# Side-chain swaps in a nanobody against a Postia placenta PPPDE domain-containing protein

The starting design is a 121-residue nanobody modelled against strands and loops of a PPPDE domain-containing protein from Postia placenta, of which the sequence may be one domain.

Target sequence: MAETEIPSMAAFDDAPDGSSEDASYELNITQSWRGRDYQGGLMPLHWAITVKTASIDGKPVGNVYNAAGNIDSFMYDAPVNVLLQDANWRGNLKICSIPQTYLPELTRLFSEVPVERYNPDWNCQNWVWGAVHALRESGHEALKGFSMRDLRSKMLELLDSWEAGDI

Starting design: QVQLQESGGGLVQAGGSLRLSCAASGRTISDLFFGWYRQAPGKERELVATINRNGITDYADSVRGRFTIARDNAKNTVYLQMNSLNPEDTAVYYCNALLVSVLTGSSDDYWGQGTQVTVSS

Modelled complex:
């Protein structure tokens, strides 16, 4: 089943300009190509939570929340005011909307999501699922009704769409 | 290129304190993540404390409440304040820096040569 009308899955939404007290921001999962490891094996795509806050020269700019590093060094990272899309971009999935007034709390909220090391079954994608859980516990309808299996399936659909040239 | 030099190790009695320093050169540290690791003889290297670019810290359970990691971007230096030391804290302590690609989360590691901490009973 392909959702041909998936505007928030293929591109960043027009963010509010941040000057309105009623503004609402879209949180997305953005996935990025990472290439191959030293043995030539295909690395899992990197997942991050992103929020577009501005457009500069037609390019999306905003905040990123993720677990960065490698199996022995994973650490929470929350860069602000960075470009959200480059040549490694492989799609976005909208997970929820949040009010502008909650935006400053995201760095703290996500800082409490556990980070694992030395676990071959854990990577940044598990961190993102933990972040979705944190959003749900804070009262947001993040990926309402999705299991982790549903999320993995949807992200694969996004990658397939990108590879087909559909996004 | 990032080069890291640890200092501040030494011999201290149980219950005492030490402050380790990790001076970075080759670039400013504002974009770097730091970790302190330690390795005791016959054991694997273990993570002790981390601090990300946002100043958010995390600690191994064995040191939580006793150790504090801090960064001073103006001095291009990261610190590990170690209080209430016990003999099980004896190890070579290593500073680690990660240079992280924002969108891919990929990192390059940089390591210091280590500084010895010995806690006597």
């Amino acid at each position: 089943m392909a959702e041909t009308e998936i505007p928030s899955m293929a591109a960043f939404d027009d963010a509010p300009d941040g000057s309105s007290e009623d503004a609402s921001y879209e949180l997305n999962i953005t996935q990025s190509w990472r290439g191959r490891d030293y043995q030539g094996g295909l690395m899992p795509l990197h997942w991050a939570i992103t929020v577009k806050t501005a457009s500069i020269d037609g390019k999306p700019v905003g905040n990123v929340y993720n677990a960065a590093g490698n199996i022995d060094s994973f650490m929470y990272d929350a860069p602000v005011n960075v470009l959200l899309q480059d040549a490694n971009w492989r799609g976005n999935l909208k997970i929820c909307s949040i009010p502008q007034t909650y935006l400053p709390e995201l760095t703290r909220l996500f800082s409490e999501v556990p980070v694992e090391r030395y676990n071959p079954d854990w990577n940044c994608q598990n961190w993102v699922w933990g972040a979705v859980h944190a959003l749900r516990e804070s009262g947001h309808e993040a990926l309402k009704g999705f299991s982790m299996r549903d999320l993995r399936s949807k992200m694969l659909e996004l990658l397939d769409s990108w590879e087909a040239g559909d996004i | 290129q990032v080069q890291l030099q640890e200092s501040g190790g030494g011999l201290v009695q149980a219950g005492g304190s030490l402050r380790l320093s990790c001076a970075a050169s080759g670039r400013t540290i504002s974009d770097l993540f730091f970790g302190w690791y330690r390795q005791a003889p016959g054991k694997e290297r273990e993570l002790v404390a981390t601090i990300n670019r946002n100043g958010i810290t995390d600690y191994a359970d064995s040191v939580r409440g006793r150790f504090t990691i801090a960064r001073d971007n103006a001095k291009n230096t990261v610190y590990l304040q170690m209080n209430s030391l016990n003999p099980e804290d004896t190890a070579v302590y290593y500073c680690n820096a990660l240079l992280v690609s924002v969108l891919t989360g990929s990192s390059d590691d940089y390591w210091g040569q280590g500084t010895q901490v010995t806690v006597s009973s």

Numbering is sequential along each chain and follows no antibody scheme. The binder's CDR2, with Phe33 of CDR1, lies along target Met75 to Pro79, where binder Arg53 forms a salt bridge with target Asp77. In CDR3, the backbones of Leu103, Thr104 and Gly105 hydrogen-bond to target Ser32, His46 and Gly69, respectively. All structures and outcomes here are computed predictions, not laboratory measurements. Each design is compared with its parent sequence, the best so far.

## Thr104 to Val, Gly105 to Tyr

Introduced into CDR3, valine in place of Thr104 and tyrosine in place of Gly105 severely compromise predicted affinity. The backbone bonds to target His46 and Gly69 disappear; Val104 instead bonds to target Asp86, and Tyr105 rests against target Trp33 and Arg34. The pose shifts, possibly to accommodate the ring.

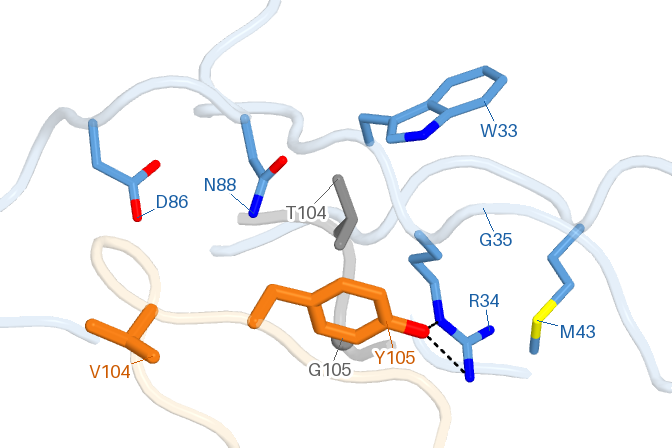
Val104 and Tyr105 near target Trp33, Arg34 and Asp86, with the old binder overlaid on the new pose, old side chains gray, new ones orange and target residues blue. Each close-up shows one of several predicted models, with close polar atoms joined by dashes; the text goes by what most predictions agree on, which may be fewer bonds.

## Ile51 to Asp, Asn54 to Leu

For the binder carrying aspartate in place of Ile51 and leucine in place of Asn54, modelled association is on par with the parent sequence, which is retained. CDR2 position 51 loses only a glancing contact with target Met75. Leu54 trades a hydrogen bond to the target Ala78 backbone for broader packing along Tyr76 to Ala78, which may compensate.

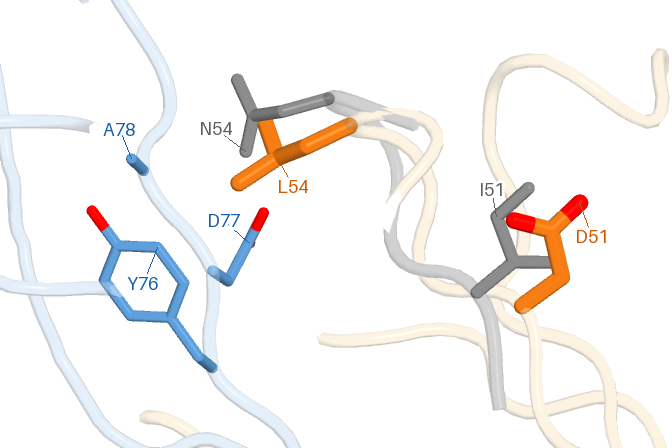
The Asp51 and Leu54 swaps with target Tyr76, Asp77 and Ala78.

## Gly105 to Ser, Ser107 to Asp

With serine in place of Gly105 and aspartate in place of Ser107, predicted affinity falls steeply. The original residues bond to target Gly69 and Asn70. The variant cannot be placed reliably, so its contacts offer no explanation.

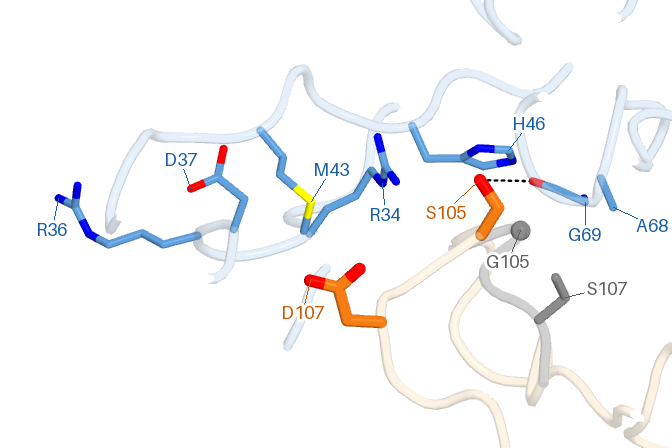
The Ser105 and Asp107 swaps with target Arg34, His46 and Gly69.

## Ile56 to Thr, Thr104 to Leu

Benchmarked against the parent sequence, the design with threonine in place of Ile56 and leucine in place of Thr104 ranks lower for predicted binding. Leu104 keeps the contacts with target His46 and Asn88, whereas the smaller, polar Thr56 in CDR2 leaves target Tyr76. That loss is a plausible cause, though the swaps are not separated here.

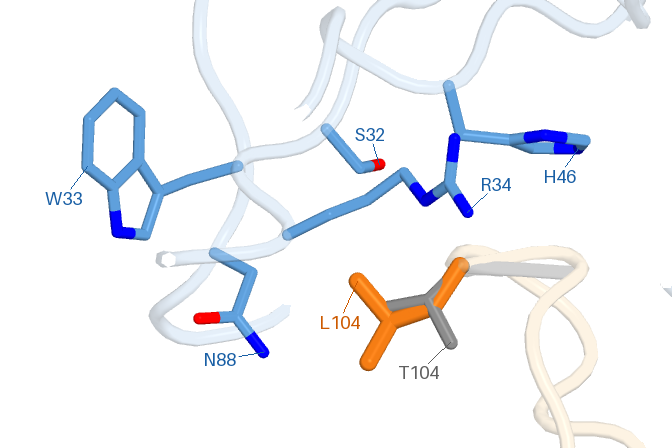
The Leu104 swap with target His46 and Asn88.

## Leu103 to Ile

Assessed with isoleucine in place of Leu103, the binder is predicted to underperform the parent sequence. It keeps the backbone bond to target Ser32 and packing against Leu84 and Asp86, but loses target Gln85. Branching nearer the backbone appears to suit this target loop less well.

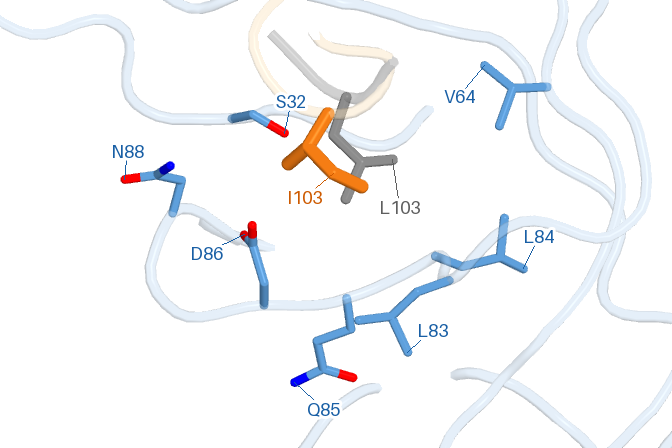
The Ile103 swap with target Ser32, Leu84, Gln85 and Asp86.

## Ile51 to Val, Gly105 to Glu

When valine in place of Ile51 and glutamate in place of Gly105 are introduced, computed binding declines sharply. Position 51 still just grazes target Met75. Glu105 gains a salt bridge with target Arg34 but loses the backbone bond to Gly69, and binder Leu103 moves off target Gln85 and Asp86. The charge pair seemingly cannot offset a disturbed CDR3.

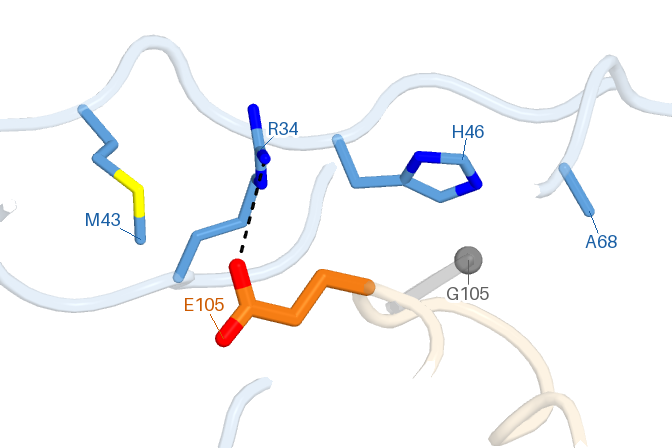
The Glu105 swap with target Arg34 and His46.

## Arg53 to Lys, Leu103 to Ile

Introduced together, lysine in place of Arg53 and isoleucine in place of Leu103 greatly compromise predicted affinity. No dependable binding arrangement emerges. Ile103 alone costs less, suggesting that lysine, despite its charge, cannot reproduce arginine's fit against target Asp77 and Pro79.

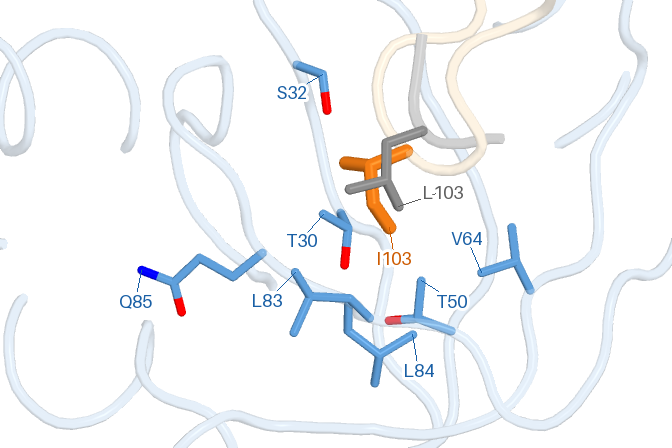
The Ile103 swap with target Ser32, Val64 and Leu84.

## Ser106 to Asp, Ser107 to Val

For the binder carrying aspartate in place of Ser106 and valine in place of Ser107, modelled association is favored over the parent sequence. Asp106 turns a marginal contact with target Arg34 into a salt bridge. Val107 gives up a hydrogen bond to target Asn70 to lie against Gly69, while binder Leu98 leaves target Ser73. Either CDR3 swap may contribute, and both are carried forward.

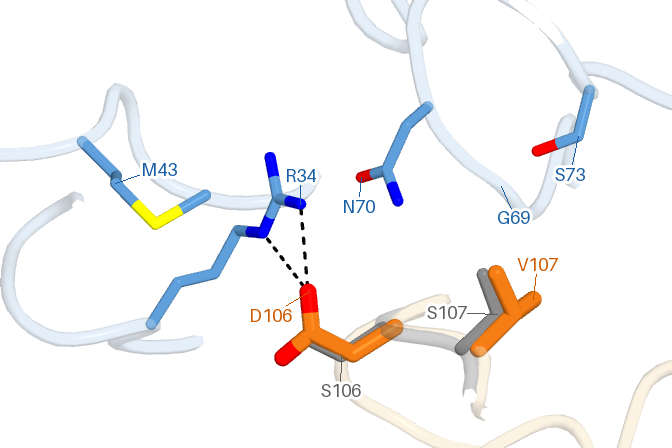
The Asp106 and Val107 swaps with target Arg34, Gly69 and Asn70.

## Gly105 to Pro

With proline in place of Gly105, expected affinity falls markedly. Proline contacts target His46, but the backbone bond to target Gly69 is lost, as is that from binder Thr104 to His46. This position probably needs glycine's small size and backbone freedom.

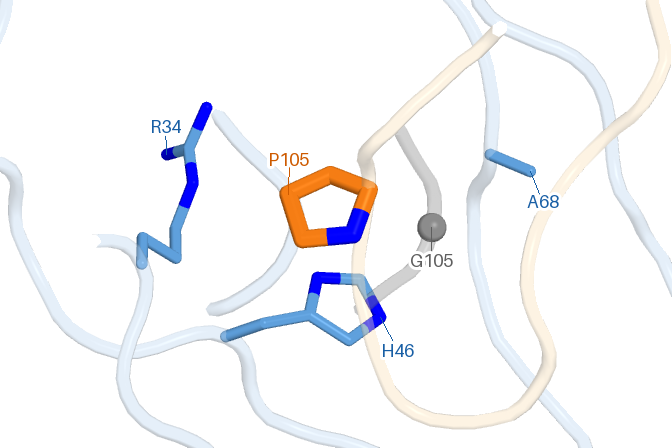
The Pro105 swap with target Arg34, His46 and Ala68.

## Asn52 to Leu, Arg53 to Pro

Against the parent sequence, the design with leucine in place of Asn52 and proline in place of Arg53 ranks far lower for predicted binding. Its placement is too uncertain to assign contacts. Chemically, these nonpolar side chains cannot supply CDR2's hydrogen bond to the target Tyr76 backbone or its salt bridge with Asp77.

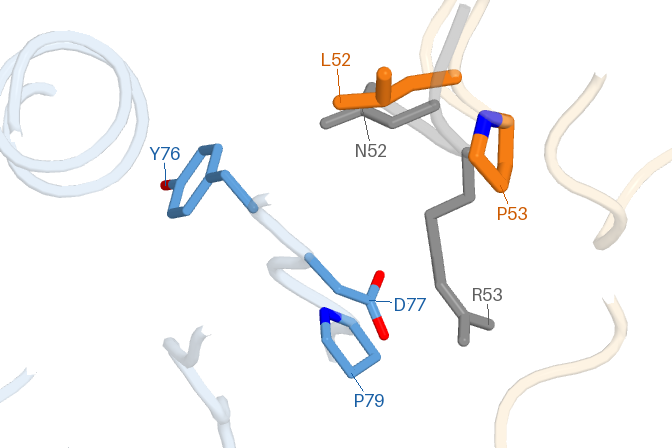
The Leu52 and Pro53 swaps with target Tyr76, Asp77 and Pro79.

## Asn54 to Leu, Val107 to Gln

Assessed with leucine in place of Asn54 and glutamine in place of Val107, the binder is predicted to fall far short of the parent sequence. Gln107 adds hydrogen bonds to target Asn70 and Ser73, but binder positions 54 and 105 lose theirs to the backbones of target Ala78 and Gly69. Leu54 is tolerated in an earlier pairing, so the longer Gln107 may be unsettling CDR3.

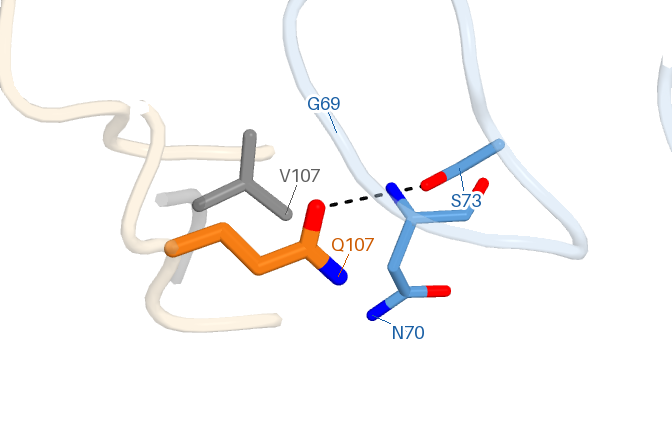
The Gln107 swap with target Gly69, Asn70 and Ser73.

## Thr28 to Asp, Ser101 to Glu

When aspartate in place of Thr28 and glutamate in place of Ser101 enter the parent sequence, computed binding improves. Neither original residue holds a steady contact; Asp28 in CDR1 has none either, and Glu101 in CDR3 only brushes target Asn88. Binder Asn54 gains packing against target Thr107, but the contacts do not clearly explain the improvement. Both swaps are kept.

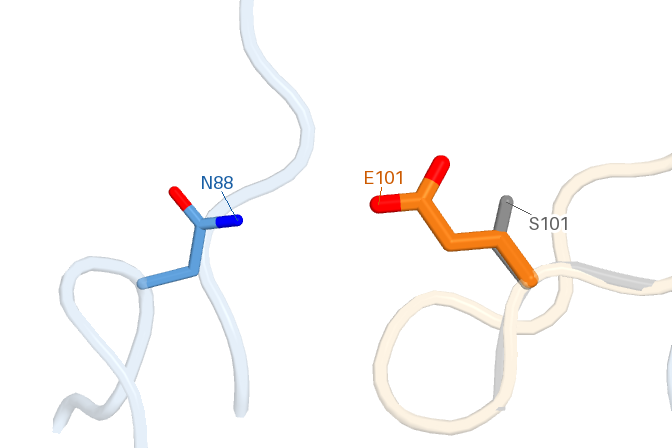
The Glu101 swap with target Asn88.

## Arg53 to Thr, Leu103 to Phe

Introduced into the binder, threonine in place of Arg53 and phenylalanine in place of Leu103 give a much weaker predicted affinity. Thr53 hydrogen-bonds to target Asp77, but the salt bridge and the packing against target Pro79 are gone. Phe103 keeps leucine's contacts and adds target Leu83, while neighboring binder Val102 lifts off target Pro79 and Val82. The lost charge, the bulkier ring or both may be responsible.

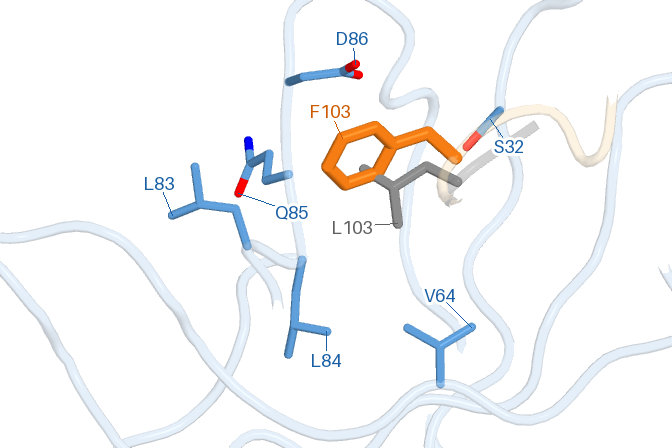
The Phe103 swap with target Ser32, Leu83, Leu84, Gln85 and Asp86.

## Ile56 to Thr

For the binder carrying threonine in place of Ile56, modelled association is strongly disfavored relative to the parent sequence. Packing against target Tyr76 and Ser111 vanishes, and binder Asn52 and Asn54 lose their hydrogen bonds to the target backbone. Isoleucine's hydrophobic bulk apparently helps hold CDR2 in position.

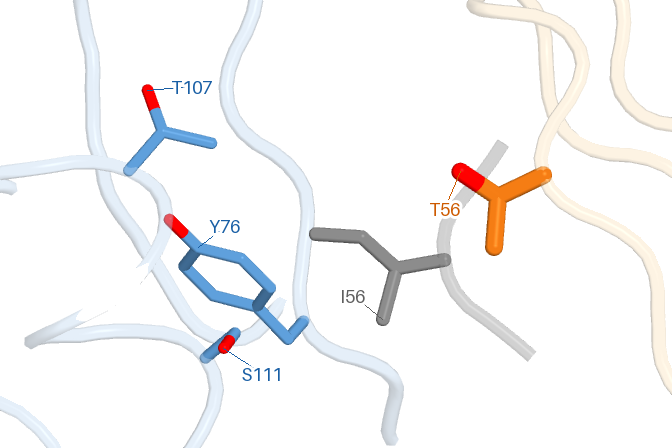
The Thr56 swap with target Tyr76, Thr107 and Ser111.

## Ile56 to Leu, Val107 to Ser

With leucine in place of Ile56 and serine in place of Val107, expected affinity falls. Leu56 still reaches target Tyr76 and Ser111, although binder Asn54 parts from target Thr107. Ser107 recovers its hydrogen bond to target Asn70 at the expense of packing against Gly69. Valine may suit that loop better, but leucine's different shape could also contribute.

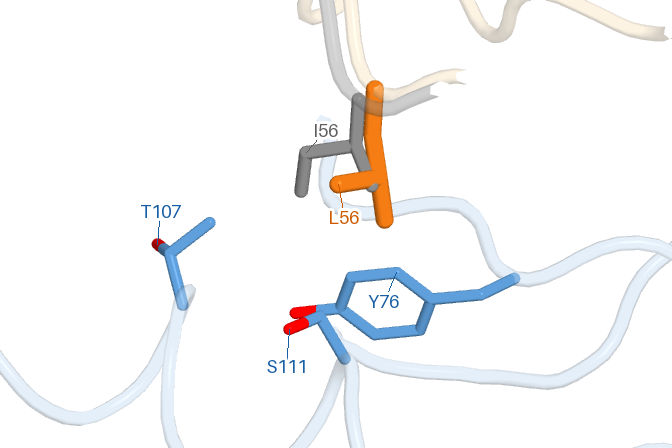
The Leu56 swap with target Tyr76, Thr107 and Ser111.

## Phe33 to Tyr, Arg53 to Lys

Benchmarked against the parent sequence, the design with tyrosine in place of Phe33 and lysine in place of Arg53 ranks far lower for computed binding. Both original residues touch target Asp77, but the variant yields no trustworthy complex for comparison. Lys53 again accompanies an uncertain placement, which hints at a need for arginine without ruling out harm from the tyrosine hydroxyl.

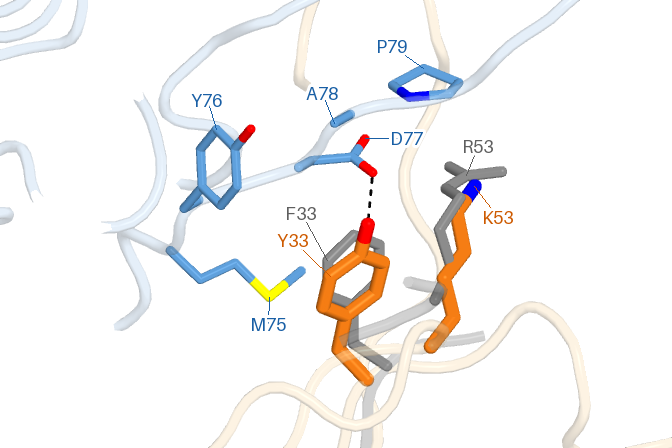
The Tyr33 and Lys53 swaps with target Met75, Asp77 and Pro79.

## Thr50 to Met

Assessed with methionine in place of Thr50, the binder is predicted to perform like the parent sequence, and the swap is not kept. The longer CDR2 side chain touches target Ser73 as well as Met75. Binder Leu47 and Asp58 engage target Arg117, the latter through a salt bridge, while binder Asn54 loses target Thr107. The added contacts bring no evident net benefit.

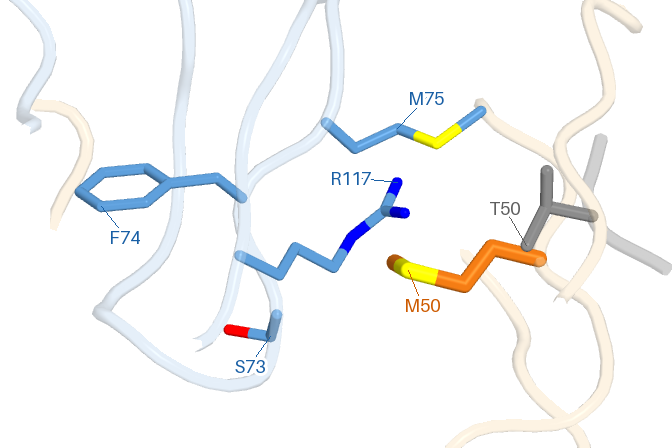
The Met50 swap with target Ser73, Met75 and Arg117.

## Phe33 to Ala

When alanine in place of Phe33 is introduced into the parent sequence, modelled binding improves, and the swap is kept. This CDR1 position stays against target Met75 but no longer reaches Asp77. Binder Val100 now contacts that aspartate, and framework Tyr37 gains a hydrogen bond to target Arg117. Removing the ring may let the surrounding binder surface settle closer.

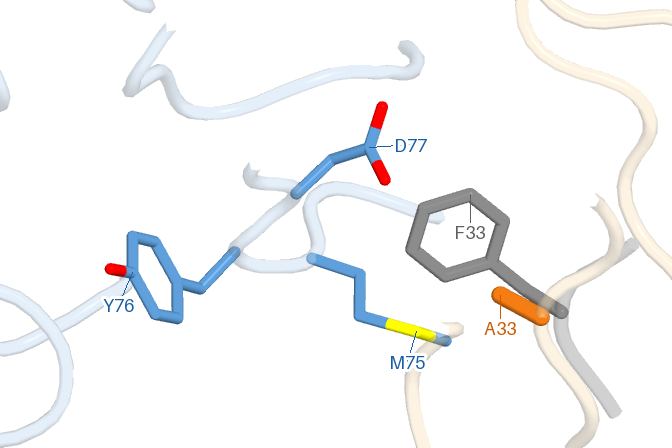
The Ala33 swap with target Met75, Tyr76 and Asp77.

## The resulting design and the target's preferences

The best design overall carries Asp28, Ala33, Glu101, Asp106 and Val107. It ranks far above the starting design for predicted binding, and its interface is modelled with confidence.

Final design: QVQLQESGGGLVQAGGSLRLSCAASGRDISDLAFGWYRQAPGKERELVATINRNGITDYADSVRGRFTIARDNAKNTVYLQMNSLNPEDTAVYYCNALLVEVLTGDVDDYWGQGTQVTVSS

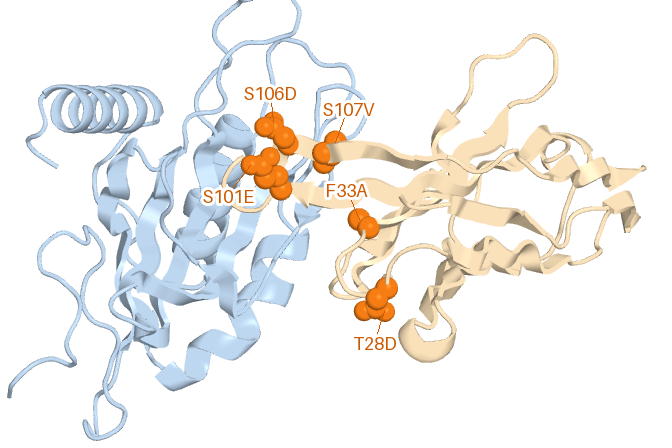
The final complex, with the target pale blue, the binder pale orange and side chains that differ from the start as orange spheres.

Along target Met75 to Pro79, the predictions favor a CDR2 with arginine at 53 to pair with target Asp77 and hydrophobic isoleucine at 56 against target Tyr76. Binder Asn52 and Asn54 bond to the target backbone, though leucine at 54 is tolerated in one pairing. Nearby, small alanine is preferred to phenylalanine at 33, and positions 50 and 51 appear permissive.

In CDR3, the predictions favor leucine at 103 and glycine at 105, with the backbone bonds to target Ser32, His46 and Gly69 intact. Aspartate at 106, facing target Arg34, and compact valine at 107 are favored as a pair. So are Asp28 and Glu101, for reasons the contacts leave unclear.

The predictions argue against replacing Gly105, putting a small polar residue at 56 or using isoleucine at 103. Designs that replace Arg53, even with lysine, or put glutamine at 107 also fare poorly, though each carries a second swap. New contacts are not expected to help when they come at the cost of the existing backbone hydrogen bonds.